# Substitutions in a minibinder for a HigA antidote protein

The target is the HigA family addiction module antidote protein of Paraburkholderia polaris.

Target sequence: MEMMHKPPHPGQALREDILLAFGRSISEAAEQIGVTRTLLSRIVNEKSPFSAEMALRIEQWIGVENGGNADLWVAQQAAYDLWKARERGVPRVERAHEVAP

Starting binder: SGEPLAPFYVQRVLIFLRFKLGVTFKEVLEDPKIREKAKRESLKMMKKDGLSEEDQERFFELAIEGAKKLA

Predicted complex (target, then binder):
């Protein structure tokens, strides 16, 4: 049985590589991005998901020329959510029966 | 293999270079000393996340290809 790799939460890069490097507080960043401090704090602490709207706001804030593409933020959150759901598990679902085209 | 994570770490390395290390993509591409430091620091960051050495090297090389497109 292969171990599944834990995908990083998008908030990790935001916290470690952007906020700390810029020297900006969570409050300052939230104001610039246009969200509440509480929401941003939860995202960088990996307590809330990274929404598509947040991804677009971060893309504008960072710039695609610096690698901030929203598409990748959204995909990263989806990968994290799927990994987390697999670790928790879901009720068993039977295979769909054959369906003629 | 961690290859399904490649796009996420390529993005992270590019952001890391520009914001954490404060270097431009042109500098990374044209200055061997800056590139060597960028590689060392990027691999250290990926190692902390538990990526294999093979994946670390591969993902950094992919990030360099990304930097060429953005420079």
């Amino acid at each position: 049985m292969e171990m599944m790799h834990k995908p990083p939460h998008p908030g990790q890069a935001l916290r470690e590589d952007i906020l700390l490097a810029f020297g900006r507080s969570i409050s300052e960043a939230a104001e610039q991005i246009g969200v509440t401090r509480t929401l941003l704090s939860r995202i960088v602490n990996e307590k809330s998901p990274f929404s598509a709207e947040m991804a677009l706001r971060i893309e504008q804030w960072i710039g695609v020329e610096n690698g901030g593409n929203a598409d990748l933020w959204v995909a990263q959150q989806a990968a994290y959510d799927l990994w987390k759901a697999r670790e928790r598990g879901v009720p068993r679902v039977e295979r769909a029966h054959e369906v003629a085209p | 293999s961690g290859e399904p994570l490649a796009p996420f770490y390529v993005q992270r390395v590019l952001i890391f270079l520009r914001f954490k290390l404060g270097v431009t993509f042109k500098e990374v591409l044209e200055d061997p000393k800056i590139r060597e430091k960028a590689k060392r620091e990027s691999l250290k960051m990926m190692k902390k996340d538990g990526l294999s050495e093979e994946d670390q090297e591969r993902f950094f090389e992919l990030a360099i290809e990304g930097a060429k497109k953005l420079a």

Every structure and effect described here comes from computational prediction of the complex, not from measurement.

## Design 1

The starting binder is the first template, the design to beat until a better one replaces it. Its Gly2, in a loop, has no steady target contact. What does G2S do?

Prediction: The modelled interface is about as good as before, so the template stays. Ser2 only grazes target His5, probably too lightly to matter.

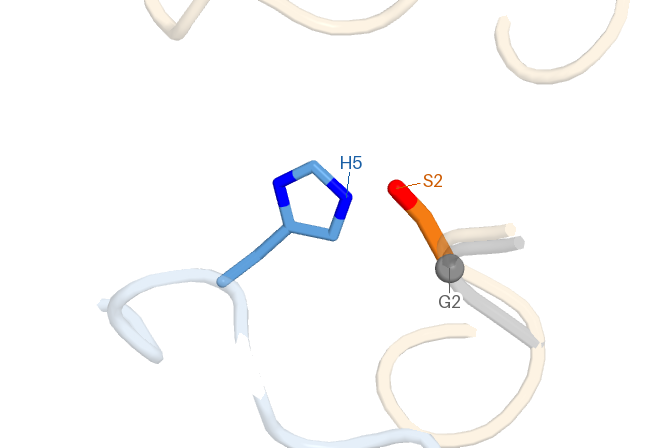
G2S beside target His5, with the old side chain gray, the new one orange and the target blue. Only one of the repeated predictions is pictured each time, with dashes for its possible hydrogen bonds; the text goes by what most predictions agree on, which may be fewer bonds.

## Design 2

Binder Leu5, in helix 1, rests on target His5 and Pro7, and binder Leu70, in helix 4, on target Glu65. How do L5F and L70N fare together?

Prediction: The modelled interface deteriorates. Phe5 meets target Met4 and Pro7, while Asn70 stays against Glu65. Extra bulk at 5 or lost hydrophobic surface at 70 could be responsible.

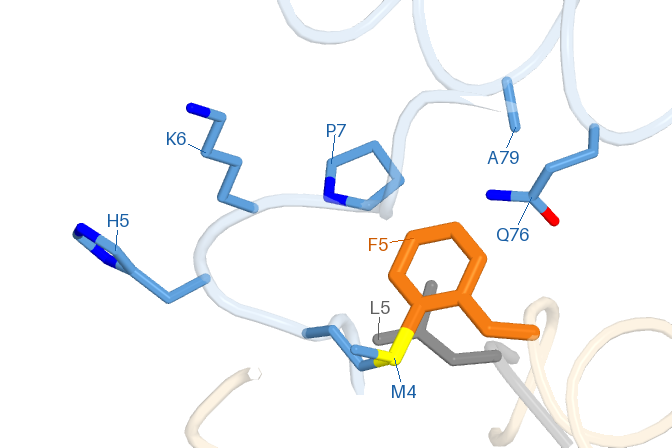
L5F among target Met4, His5 and Pro7.

## Design 3

Binder Tyr9, in helix 1, touches target Pro8. What if Y9V accompanies L70Q, at the position beside target Glu65?

Prediction: This is a poorer predicted binder. Val9 makes no steady contact, and Gln70 moves to target Val64. Binder Arg12 loses its salt bridge to target Glu16, and binder Gln11 and Arg18 lose hydrogen bonds. Valine may be too short, though neither substitution is isolated.

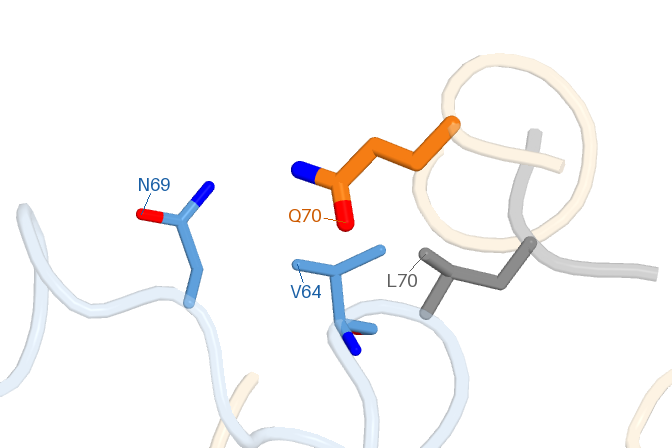
L70Q near target Val64 and Asn69, with the old binder laid onto the new pose.

## Design 4

In binder helix 1, Phe8 contacts target Ala75, Gln76 and Ala79, and Ile15 contacts target Ile18, Gly67 and Trp73. What follows from F8L with I15H?

Prediction: Predicted affinity holds roughly level, and neither is kept. Leu8 retains Gln76. His15 lies against target Ile18 and Ile62 and hydrogen-bonds to the Gly67 backbone, which may offset lost packing.

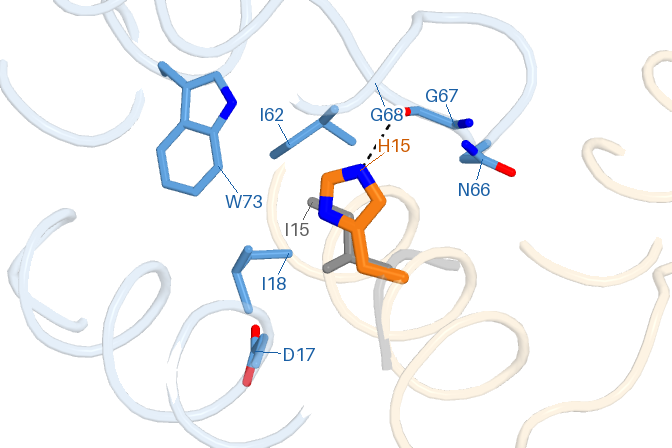
I15H among target Ile18, Ile62, Gly67 and Trp73.

## Design 5

Binder Phe25, in helix 2, leans on target Asn66. What is the effect of F25R?

Prediction: The substitution is computed to be unfavorable. Arg25 merely brushes target Glu65, and binder Arg18 loses its hydrogen bond to Asn66. The phenyl ring may help hold that target loop in place.

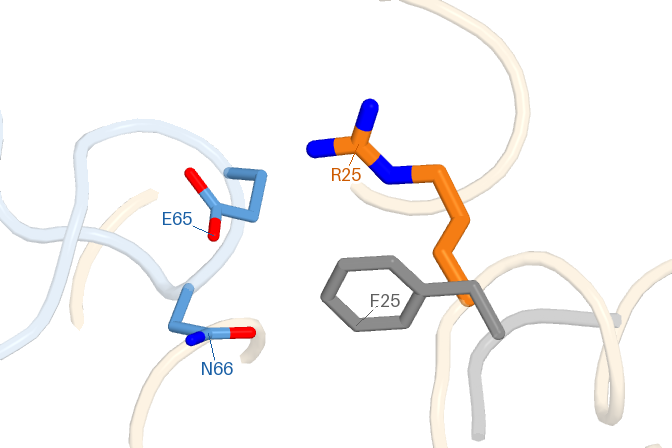
F25R beside target Glu65 and Asn66.

## Design 6

Binder Ile15 sits against target Ile18, Gly67 and Trp73. How does I15K compare?

Prediction: Predicted affinity falls sharply. The binder can no longer be placed with confidence, plausibly because burying a charge in this largely nonpolar patch is costly. Histidine, by contrast, can remain neutral.

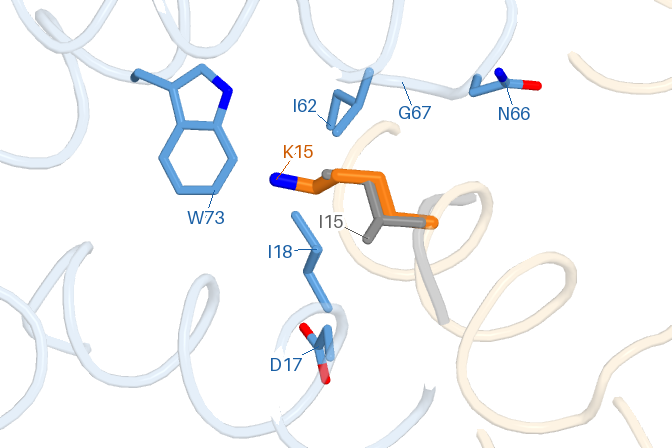
I15K with target Ile18, Gly67 and Trp73.

## Design 7

Binder Arg18, in helix 1, hydrogen-bonds to target Asn66, which binder Phe25 also touches. What do R18Y and F25Y do?

Prediction: The pair is predicted to diminish binding. Tyr18 meets Asn66 without the hydrogen bond, and Tyr25 has no steady contact. Either loss could account for the decline.

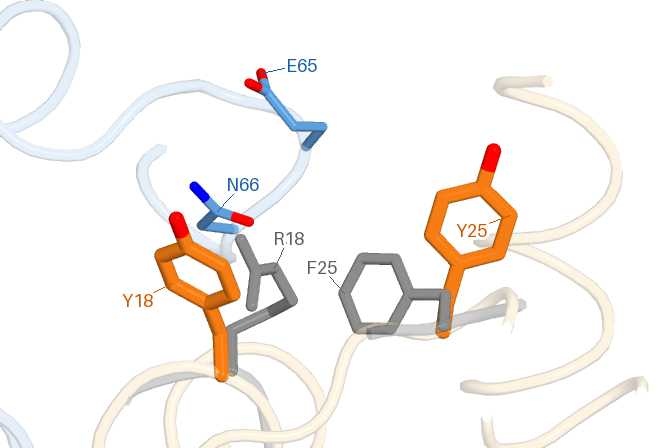
R18Y and F25Y near target Glu65 and Asn66.

## Design 8

Binder Gln11, in helix 1, hydrogen-bonds to the target backbone at Gly67 and Asn69 and lies against Leu72 and Trp73. What happens with Q11R?

Prediction: The modelled interface improves, and Q11R enters the template. Arg11 keeps that packing but now hydrogen-bonds to target Gln76 and the Leu72 backbone. Its long stem likely covers nonpolar surface while its tip reaches acceptors on the target helix.

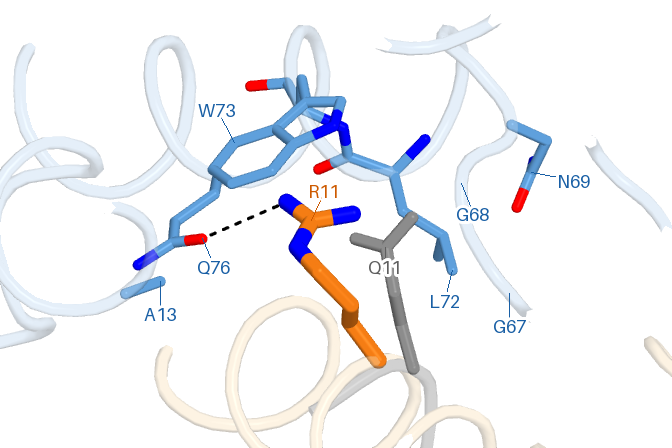
Q11R among target Gly67, Asn69, Leu72, Trp73 and Gln76.

## Design 9

Binder Arg35, in helix 3, has no lasting contact with the target. Does R35L change anything?

Prediction: Predicted binding is essentially unchanged, and the template stands. Leu35 also stays off the target, although a backbone hydrogen bond appears between binder Lys20 and target Asp17.

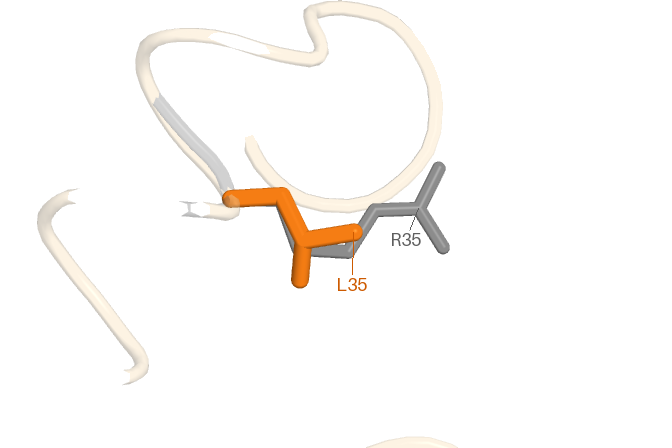
R35L, with the old binder laid onto the new pose and no target residue close enough to draw.

## Design 10

Binder Pro4, early in helix 1, grazes target His5. How does P4L fare?

Prediction: Predicted affinity falls. Leu4 reaches target Glu2 and Met3, so added contact alone does not explain the result. Proline may be better at organizing the start of the helix.

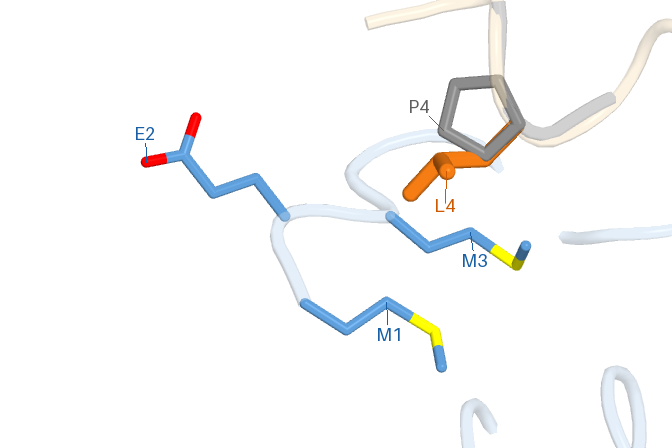
P4L near target Met1, Glu2 and Met3, with the old binder laid onto the new pose.

## Design 11

In the current template, binder Phe8 rests on target Gln76. What does F8A do?

Prediction: This is a far poorer predicted binder. Ala8 touches target Pro8 and Gln76, but a methyl group presumably fills much less of the space between them than a ring.

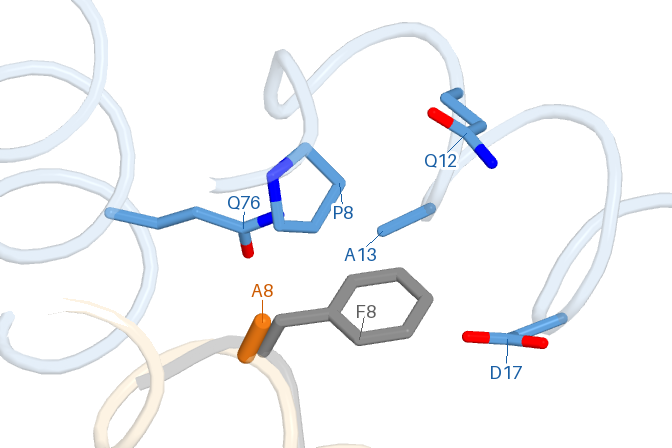
F8A among target Pro8, Ala13 and Gln76.

## Design 12

Binder Pro7, in helix 1, makes only glancing contact with target Leu72. What is expected of P7V?

Prediction: It is computed to be highly unfavorable, and no reliable binding pose emerges. So faint a contact hardly explains this; proline's constraint on the backbone may be what counts.

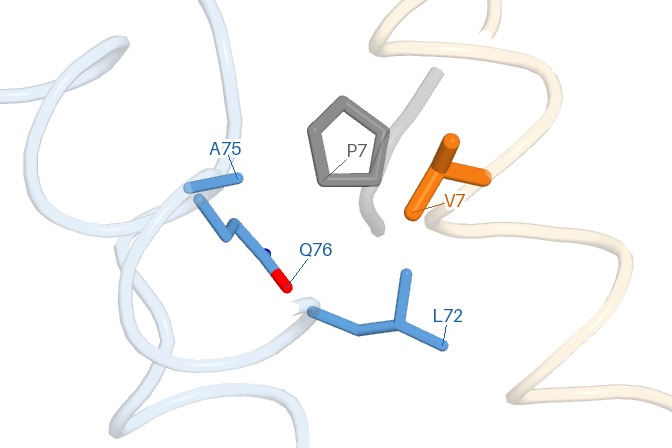
P7V with target Leu72, Ala75 and Gln76.

## Design 13

Binder Pro7 and Phe8 lie by target Leu72 and Gln76, respectively. What results from P7A with F8N?

Prediction: The modelled interface deteriorates greatly. Both positions keep those neighbors, but the binder shifts, its Arg11 loses its hydrogen bonds, and its Asp49 nears the like-charged target Glu16. The original pair may help orient helix 1.

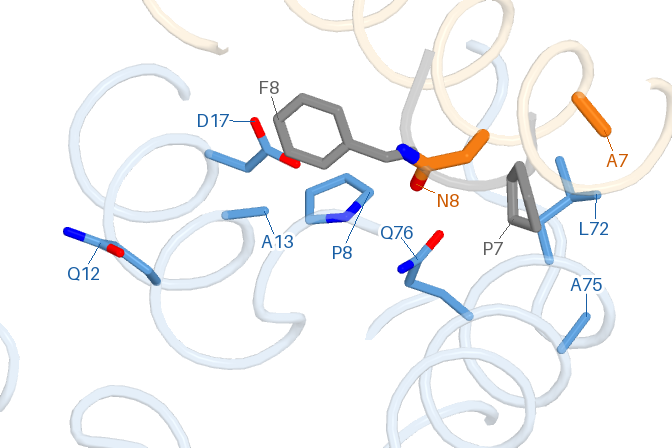
P7A and F8N near target Pro8, Leu72 and Gln76.

## Design 14

Binder Leu14, in helix 1, just brushes target Asn66. How does L14H compare?

Prediction: Predicted affinity rises, and L14H joins Q11R in the template. His14 touches Asn66 just as lightly, so the contacts offer no explanation. A more polar residue may suit this edge of the interface.

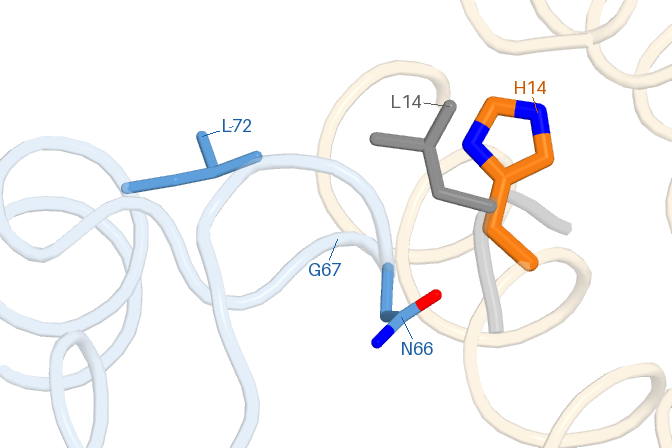
L14H beside target Asn66, Gly67 and Leu72.

## Design 15

Binder Phe8 now contacts target Leu72, Ala75, Gln76 and Ala79, while binder Arg12 forms salt bridges with target Glu16 and Asp17. What do F8R and R12K do?

Prediction: They are predicted to diminish binding severely, leaving the pose uncertain. A charge probably suits the ring's site badly, and lysine may bridge the acids less well, but the effects cannot be separated.

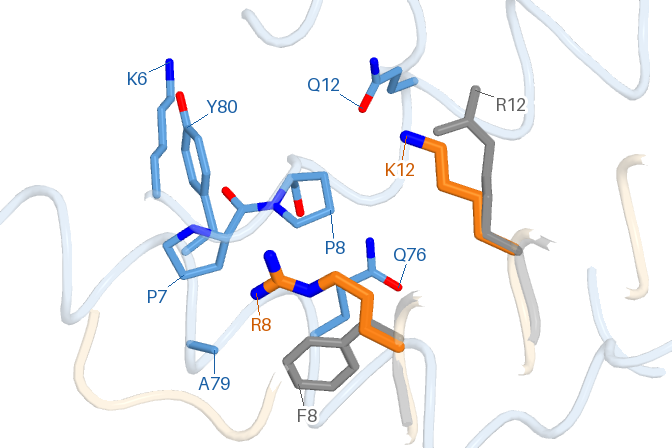
F8R and R12K laid onto the earlier design's pose, near target Pro8, Gln12, Gln76 and Ala79.

## Design 16

Binder Phe19, in helix 1, touches target Phe22, Ile62 and Asn66, and binder Leu70 touches target Glu65. What follows from F19K with L70F?

Prediction: This is a better predicted binder and becomes the template. Lys19 keeps Phe22, and Phe70 settles on target Val64 and Asn69. The pose shifts, bringing binder Pro7 onto target Ala75 and Gln76 as binder Phe8 leaves Leu72, Ala75 and Ala79. The new packing may explain the gain, though neither substitution can be credited alone.

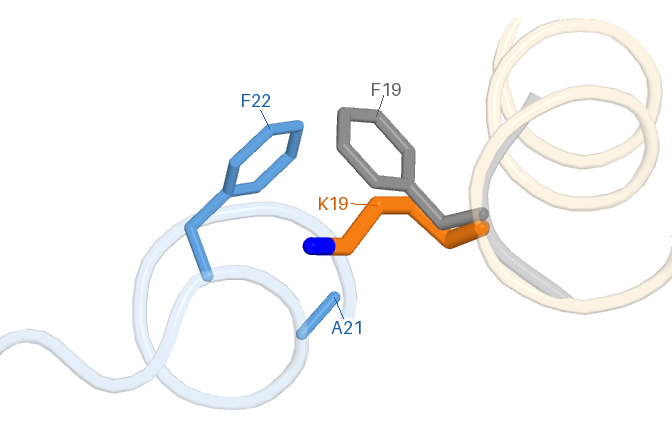
F19K near target Ala21 and Phe22, with the old binder laid onto the new pose.

## Design 17

Binder Pro7 now sits against target Ala75 and Gln76. What is the effect of P7F?

Prediction: Predicted affinity falls steeply. Phe7 meets the same residues, while binder Leu5 loses target Pro7. Again, proline's compact, rigid shape seems to matter more than the contacts reveal.

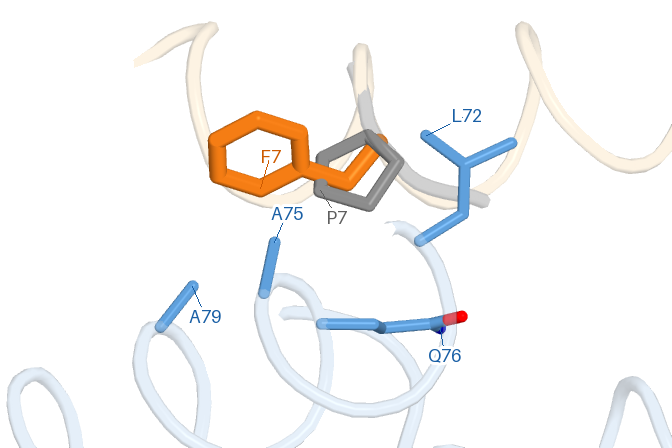
P7F among target Leu72, Ala75, Gln76 and Ala79.

## What this target wants

The best is design 16, which carries Q11R, L14H, F19K and L70F. It is a far better predicted binder than the start, with a confidently modelled interface.

Final binder: SGEPLAPFYVRRVHIFLRKKLGVTFKEVLEDPKIREKAKRESLKMMKKDGLSEEDQERFFELAIEGAKKFA

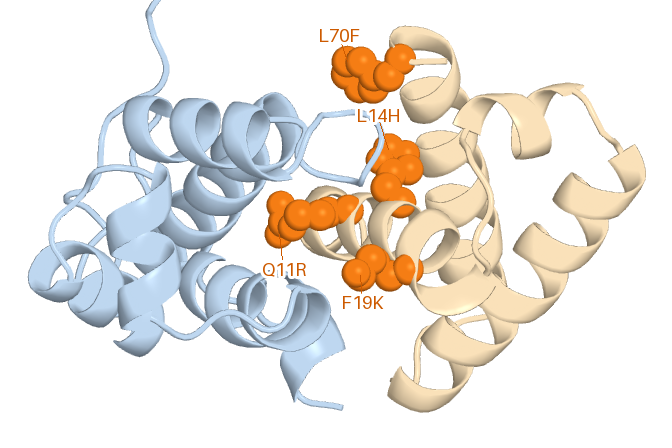
The final complex, with the target pale blue, the binder pale orange and the changed side chains as orange spheres.

The predictions favor an interface carried by binder helix 1. It presents proline at 4 and especially 7, and a large nonpolar side chain at 8, against target Pro8, Ala13 and Gln76. Arginine at 11 lies on target Trp73 and hydrogen-bonds to Gln76, while arginine at 12 pairs with target Glu16 and Asp17. Histidine is preferred to leucine at 14, and 15 is best left uncharged.

The target loop around Asn66 is held by binder Arg18, Phe25 and Phe70. The last is supported only in combination with binder Lys19, which rests on target Phe22.

The predictions disfavor replacing either proline, shrinking position 8 to alanine, and putting a positive charge at 15 or 25. Polar residues at 8 and amides at 70 also look risky, though they appear only in paired substitutions.